# A nanobody against dynein light chain roadblock

Target, dynein light chain roadblock from Bilateria: MAEVEETLKRIQSQKGVQGIIVVNSEGIPIKSTVDNSTTMQYAGLMHNLIMKARGTVRDIDPQNDLTFLRIRSKKNEIMVAPDKDYFLIVIQNPTE

Starting nanobody (VHH): QVQLVESGGGLVQAGGSLRLSCAASGYTDNFLIMGWFRQAPGKEREGVAAMILKMGLLLYADSVKGRFTISRDKGKNTVYLQMDSLKPEDTATYYCAALVLSSSSKLSVHWGQGTQVTVSS

The two are predicted to dock like this:
């Protein structure tokens, strides 16, 4: 576990990455490079949002499935990639 | 179980190019991140380039941005590092690493054995 956390932080230290959060399919964080309160906030909010986005994609075309969601705002860009077993959240600078 | 095999290292003159490859094998389906790290003698291991596979997001260290390109084969857990405009300071052992999530939601890091890149002036 310490090796995982160290490796994630070395990846995060690359320019433009503000945080990396791995969340299980039930919305519970597995690992994070940011503080706990930020982790819990992002995990909960993104879990709800990704579920609605997946539903929207499937309602438009039942043969399709969401691969990832990108949310660009004034201060950052939030990328969320769902999978059957987890979802991954990456927070980066807007130009990345 | 999960095994990473690097290839493509060698000796090259400054300004030259090399292409490293990392083939991943094993029974795990959830490769989250694959990337390249390097370690020069007497220095700490540092991140060089990484790909977040489900997003296709590419991340680079400032020292290699514009010169190195990470890519992957479609449908495989194989990544490449194209290294152009090589400098003597790029000399290091290059390691492939993968962050893998098991079906039991256990996160682990797997490392290759490393491949030597030597850039002569």
């Amino acid at each position: 576990m310490a090796e995982v956390e160290e490796t994630l932080k070395r990846i995060q230290s690359q320019k433009g990455v503000q945080g990396i959060i791995v969340v299980n399919s039930e919305g519970i964080p597995i690992k994070s490079t940011v503080d706990n309160s930020t982790t819990m906030q992002y995990a909960g909010l993104m879990h709800n949002l990704i579920m609605k986005a997946r539903g929207t994609v499937r309602d438009i075309d039942p043969q399709n499935d969401l691969t990832f969601l990108r949310i660009r705002s004034k201060k950052n860009e939030i990328m969320v990639a769902p999978d059957k077993d987890y979802f991954l959240i990456v927070i980066q600078n807007p130009t990345e | 179980q999960v095994q990473l095999v690097e290839s493509g290292g060698g000796l090259v003159q400054a300004g030259g190019s090399l292409r490293l490859s990392c083939a991943a094998s094993g029974y795990t389906d959830n490769f989250l991140i694959m990337g390249w790290f390097r370690q020069a003698p007497g220095k700490e291991r540092e991140g060089v380039a990484a790909m977040i596979l489900k997003m296709g997001l590419l991340l680079y260290a400032d020292s290699v941005k514009g010169r190195f390109t990470i890519s992957r084969d479609k449908g495989k857990n194989t990544v490449y590092l194209q290294m152009d405009s090589l400098k003597p300071e790029d000399t290091a052992t290059y390691y492939c690493a993968a962050l893998v999530l098991s079906s039991s939601s256990k996160l682990s890091v797997h490392w290759g054995q490393g491949t030597q890149v030597t850039v002569s002036s």

The site combines the target's N-terminal helix (Glu3 to Ile11), a largely hydrophobic strand surface (Val22, Ile30, Met79, Tyr86, Leu88, Val90), and loops carrying Gln14 and Asp83 to Asp85. Residues are numbered sequentially, not by an antibody scheme.

All structures and effects here come from prediction, and no binding has been measured. Each mutant is compared with the parent sequence, the best design so far, which changes only where stated.

## CDR3 and the N-terminal helix

With threonine in place of Ser102 and valine in place of Leu107, predicted affinity is essentially unchanged. Neither side chain at binder position 102 holds a steady contact. The shorter Val107 keeps target Val4 and Lys31 but no longer reaches Val22.

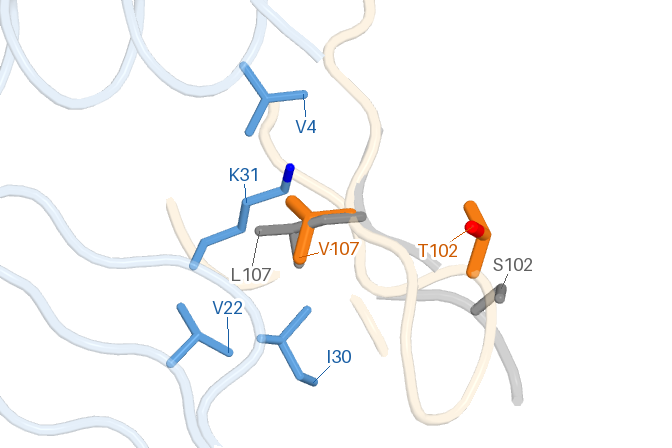
Val107 and Thr102 with target Val4, Val22, Ile30 and Lys31; in all close-ups, old side chains are gray, new ones orange and target residues blue. Throughout, dashed lines are the polar contacts of just the one model drawn; a bond that most other predictions lack is treated as absent in the text.

Leucine in place of Phe31, together with phenylalanine in place of Leu99, makes the modelled interaction stronger. Binder position 31 has no lasting contact either way, while Phe99 keeps target Val4 and Leu8 and adds Thr7 and Ile11. Broader coverage of the helix is a plausible cause, though the mutations are not separated. This becomes the parent sequence.

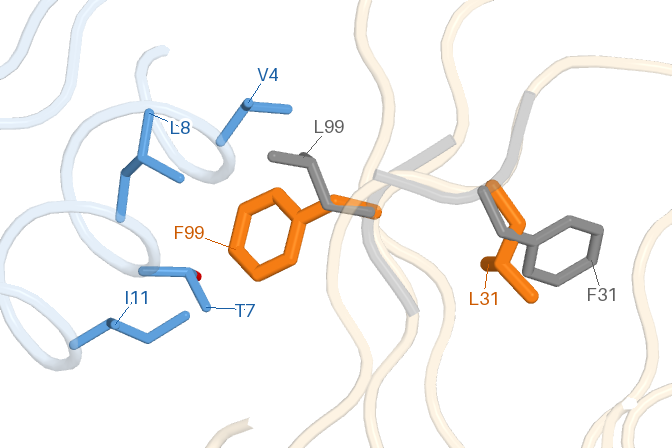
Phe99 and Leu31 with target Val4, Thr7, Leu8 and Ile11.

## The strand surface and its rim

Histidine in place of Asn30 and asparagine in place of Leu59 are computed to be strongly unfavorable. In CDR1, His30 hydrogen-bonds to target Asp85 but gives up Tyr86. In CDR2, Asn59 keeps target Gln14 and loses Val17, and the backbone hydrogen bond from binder Tyr60 to Gln14 disappears. Either mutation could be responsible.

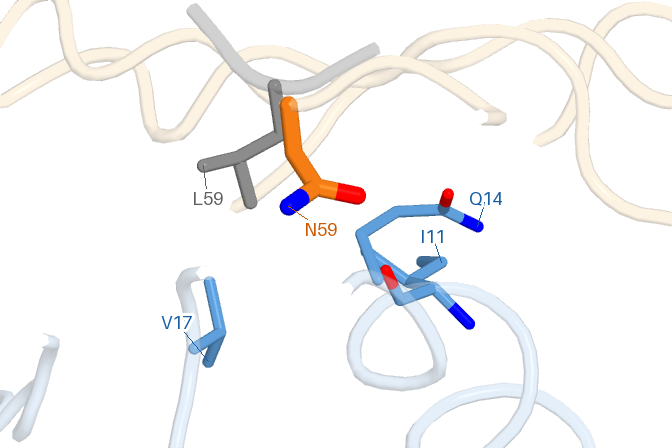
Asn59 with target Ile11, Gln14 and Val17.

The mutant with isoleucine in place of both Leu57 and Val109 underperforms in silico. Ile57 retains target Met79 and Val90, and Ile109 adds Thr7 to Glu3 and Val4. Binder Ile52 loses target Leu88, but the contacts offer no clear explanation.

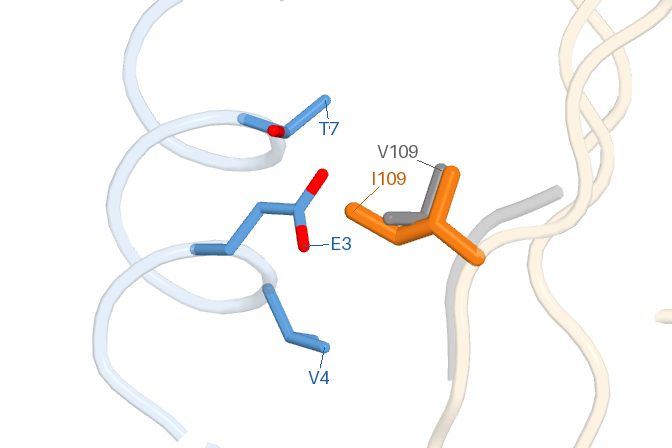
Ile109 with target Glu3, Val4 and Thr7.

Proline in place of Leu101 is predicted to destabilize the complex. Leucine in this CDR3 position spans target Ile30 and Tyr86, whereas proline meets only Tyr86. Its short ring probably covers less hydrophobic surface and may also constrain the loop.

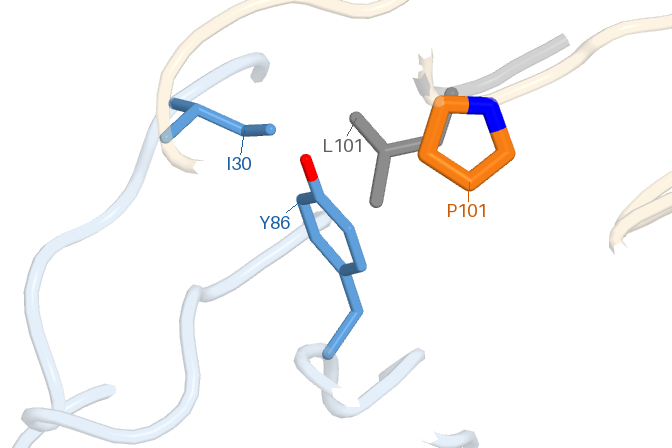
Pro101 with target Ile30 and Tyr86.

Predicted affinity falls sharply with phenylalanine in place of Lys54. The CDR2 lysine forms a salt bridge with target Asp83. Phenylalanine still touches that aspartate but cannot balance its charge, which likely explains the loss.

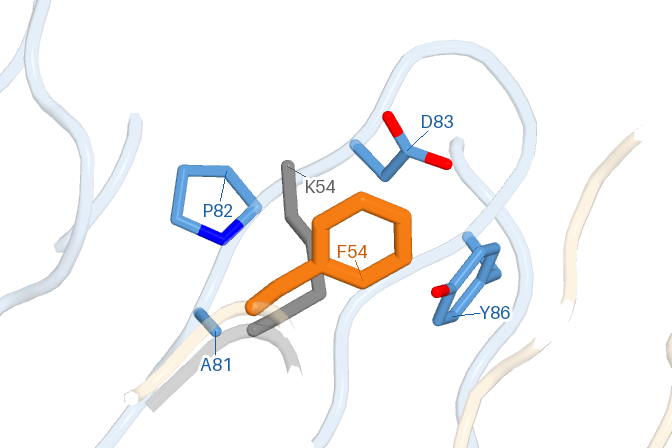
Phe54 with target Ala81, Pro82, Asp83 and Tyr86.

With serine in place of Ala50 and phenylalanine in place of Leu107, the modelled interaction gets weaker. Ser50 stays against target Ile11 and adds a hydrogen bond to Gln14, while Phe107 adds target Leu8 and Val22. However, binder Tyr60 loses its bond to Gln14 and binder Phe99 loses Val4, so the new contacts may come at the expense of existing ones.

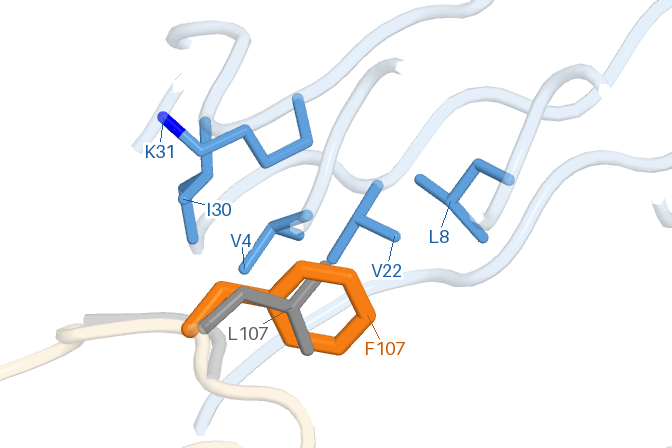
Phe107 with target Val4, Leu8, Val22, Ile30 and Lys31.

Tyrosine in place of Leu32 and phenylalanine in place of Leu59 give a mutant that badly underperforms in silico. Leu32 had rested on target Val22 and Tyr86, and Leu59 on target Gln14 and Val17. One or both rings may be too bulky, but the mutant cannot be placed reliably enough to read its contacts.

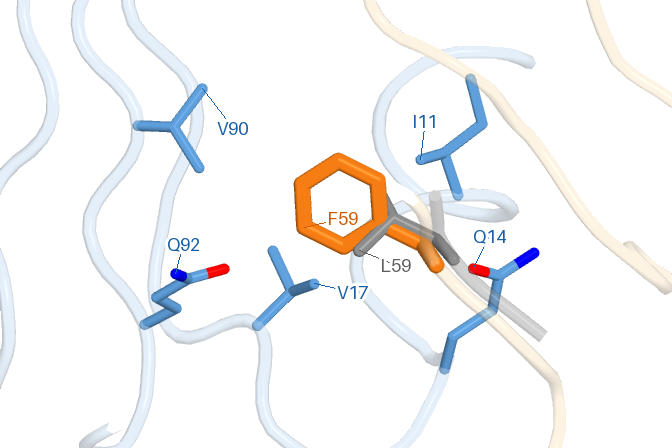
Phe59 with target Ile11, Gln14, Val17, Val90 and Gln92.

Lysine in place of Leu57, combined with proline in place of Leu101, is predicted to destabilize the complex severely. Lys57 leaves target Met79 and Val90 to hydrogen-bond with Gln92, and Pro101 again misses target Ile30. Proline alone costs less in the model, suggesting that a charged side chain suits this hydrophobic patch poorly. A new salt bridge from binder Asp29 to target Lys84 does not compensate.

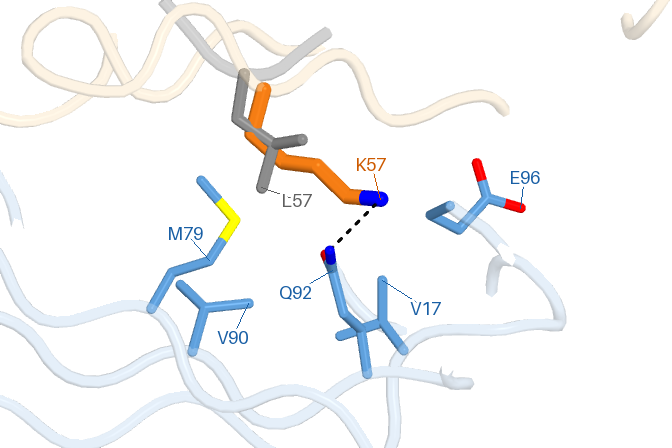
Lys57 with target Val17, Met79, Val90, Gln92 and Glu96.

For tryptophan in place of Ala50 and glutamine in place of Ile52, predicted affinity falls steeply. Trp50 adds target Thr7, but polar Gln52 keeps only Leu88, losing Val90. Binder Met55 also loses target Met79, Val80 and Val90. Added bulk or polarity may be unseating CDR2 from the strands.

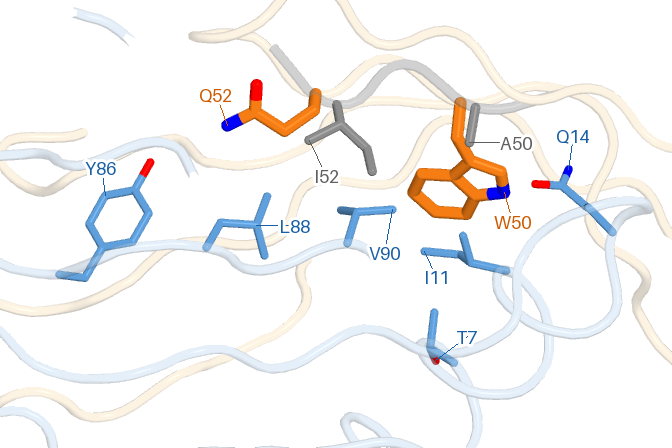
Gln52 and Trp50 with target Thr7, Ile11, Tyr86, Leu88 and Val90.

Isoleucine in place of Leu107 with leucine in place of Ser108 is computed to be highly unfavorable. Ile107 adds target Val22 and Ile30, and Leu108 meets target Met1 where serine only grazed Val4. Binder Leu57 loses target Val90, but these changes hardly account for so large an effect.

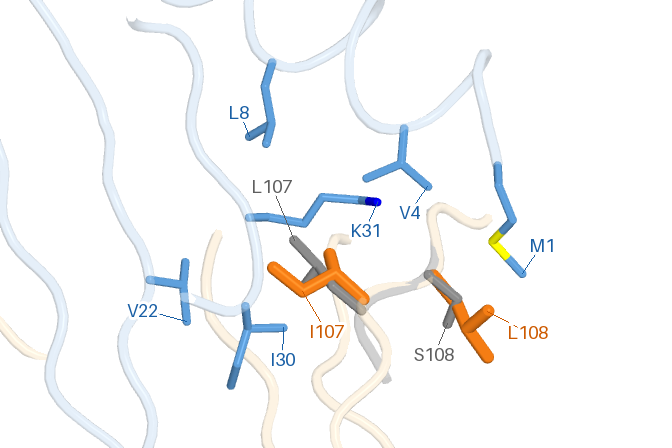
Ile107 and Leu108 with target Met1, Val4, Val22, Ile30 and Lys31.

## The helix and the Gln14 loop

Glycine in place of Leu59 is predicted to stabilize the complex. Leucine lay against target Gln14 and Val17, while glycine only brushes Arg10, Ile11 and Gln14. The nanobody shifts: its Ile33 gains target Thr7, its Ile52 gains Ile11, and its Phe37 moves from Thr7 and Ile11 to Glu3. Binder Arg45 loses its backbone hydrogen bond to target Arg10. Removing the side chain may permit a better seating that asparagine and phenylalanine would not. The mutant is the new parent sequence.

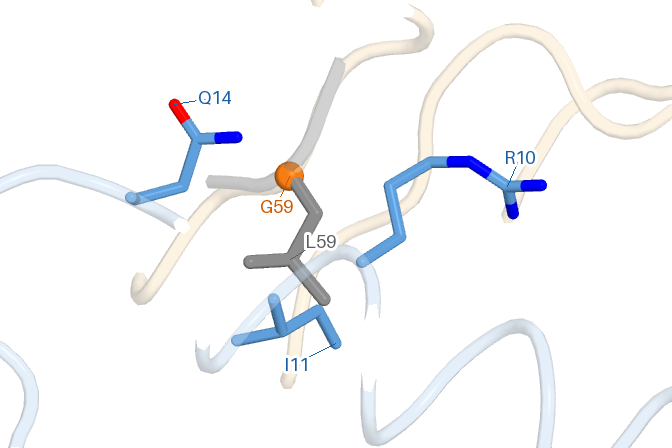
Gly59 with target Arg10, Ile11 and Gln14, with the old binder laid onto the new pose.

Leucine in place of Ala50 makes the modelled interaction weaker. Alanine lightly contacts target Thr7 and Ile11, whereas leucine presses against Thr7. There may be little spare room here, consistent with the earlier serine and tryptophan mutants.

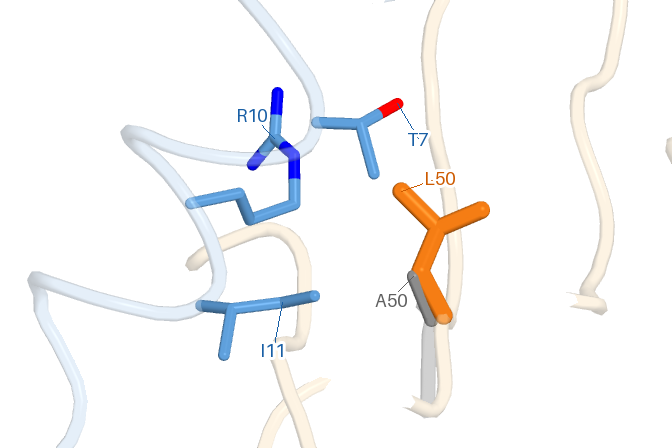
Leu50 with target Thr7, Arg10 and Ile11.

Asparagine in place of Leu58 is computed to be roughly neutral. Leucine skims target Ile11 and Gln14, and Asn58 makes a backbone hydrogen bond to Gln14. Such a bond needs no particular side chain, which may explain the tolerance.

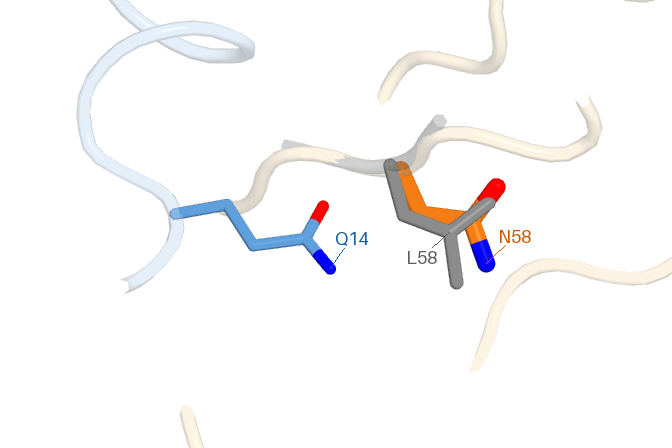
Asn58 with target Gln14.

With valine in place of Ala50 and arginine in place of Phe99, predicted affinity falls heavily. The pose moves, bringing Val50 onto target Leu8. Arg99 abandons target Glu3, Val4 and Thr7 for a salt bridge with Glu5, and sits near the like charge of target Lys31. Repulsion, lost helix coverage and crowding at binder position 50 could all contribute.

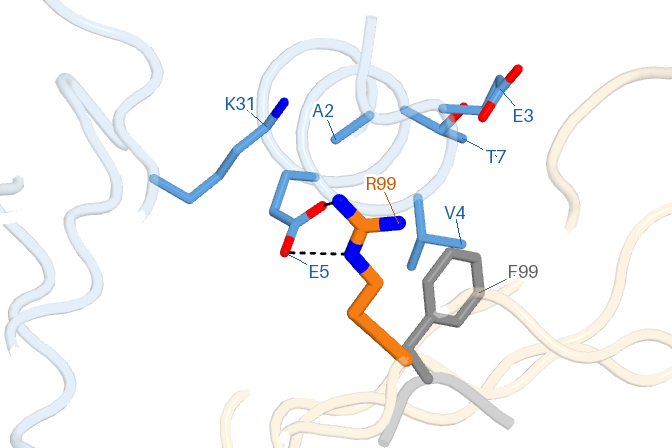
Arg99 with target Glu3, Val4, Glu5, Thr7 and Lys31.

## CDR3 beside the target's Tyr86

Asparagine in place of Leu101 underperforms in silico. Like proline, it keeps target Tyr86 and loses Ile30. Binder Asn30 also loses Tyr86 and its hydrogen bond to target Asp85, suggesting that a sizeable hydrophobic residue at 101 helps support CDR1.

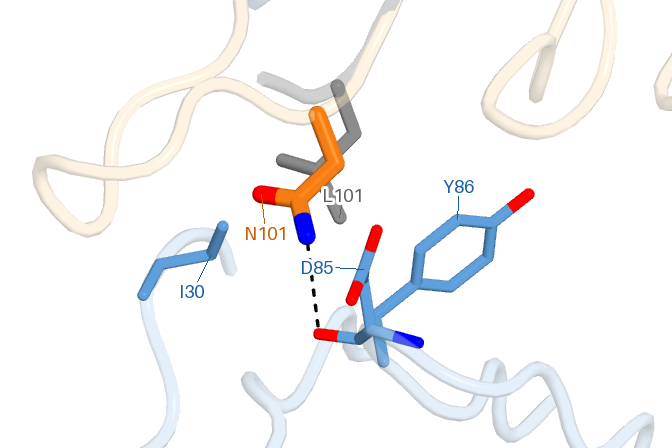
Asn101 with target Ile30, Asp85 and Tyr86.

Predicted affinity rises with isoleucine in place of both Phe99 and Leu101. Ile99 keeps target Val4 and Thr7 but releases Glu3. Ile101 keeps target Tyr86 and trades Ile30 for Val22, so Ile30 itself seems dispensable for this position. In CDR1, Tyr27 gains a hydrogen bond to target Lys84, Asp29 contacts that lysine, and Asn30 gains a backbone hydrogen bond to target Asp83. Neither mutation can be credited alone, and both are kept.

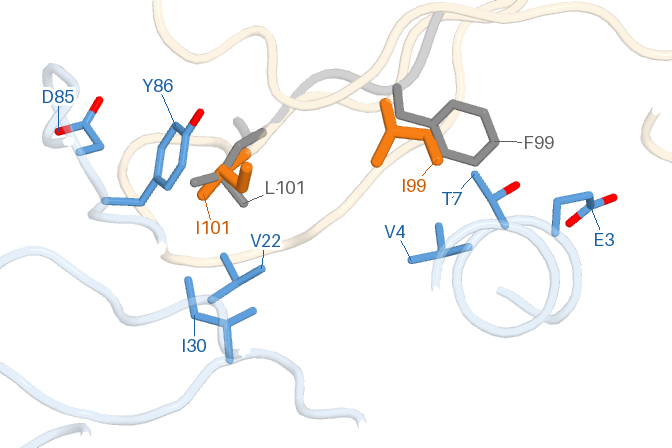
Ile101 and Ile99 with target Val4, Thr7, Val22, Ile30 and Tyr86.

## The whole interface

This last mutant is the best design, carrying Leu31, Gly59, Ile99 and Ile101. It far outperforms the starting nanobody in silico, and its interface is predicted with confidence.

Final sequence: QVQLVESGGGLVQAGGSLRLSCAASGYTDNLLIMGWFRQAPGKEREGVAAMILKMGLLGYADSVKGRFTISRDKGKNTVYLQMDSLKPEDTATYYCAAIVISSSSKLSVHWGQGTQVTVSS

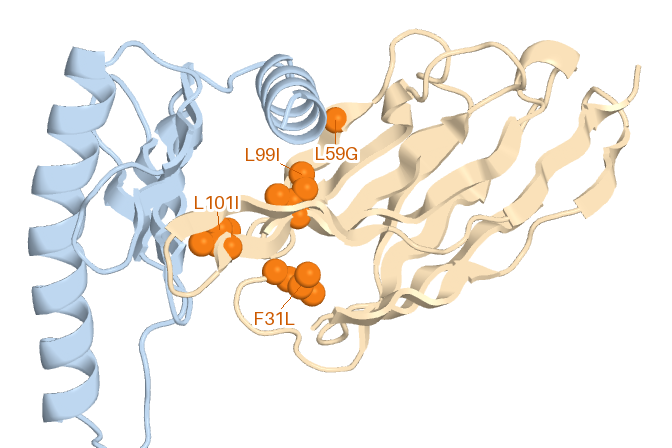
The final complex, with the target pale blue, the binder pale orange and side chains that differ from the start as orange spheres.

The predictions favor a hydrophobic center. Binder Leu32, Ile52, Met55 and Leu57 together cover target Ile11, Met79, Tyr86, Leu88 and Val90. Binder position 99 suits a nonpolar side chain against target Val4 and Thr7, and position 101 suits leucine or isoleucine beside target Tyr86. Binder positions 50 and 59 fare best when small, as alanine and glycine.

At the rim, the models favor matched polar groups: binder Lys54 with target Asp83, binder Asn30 with target Asp85, and binder Tyr27 and Asp29 with target Lys84.

The predictions argue against removing the charge at binder position 54, placing proline or asparagine at 101, or enlarging 50. On the weaker evidence of paired mutations, they also disfavor polar or charged residues at 52, 57 and 99, and extra contacts that displace those already in place.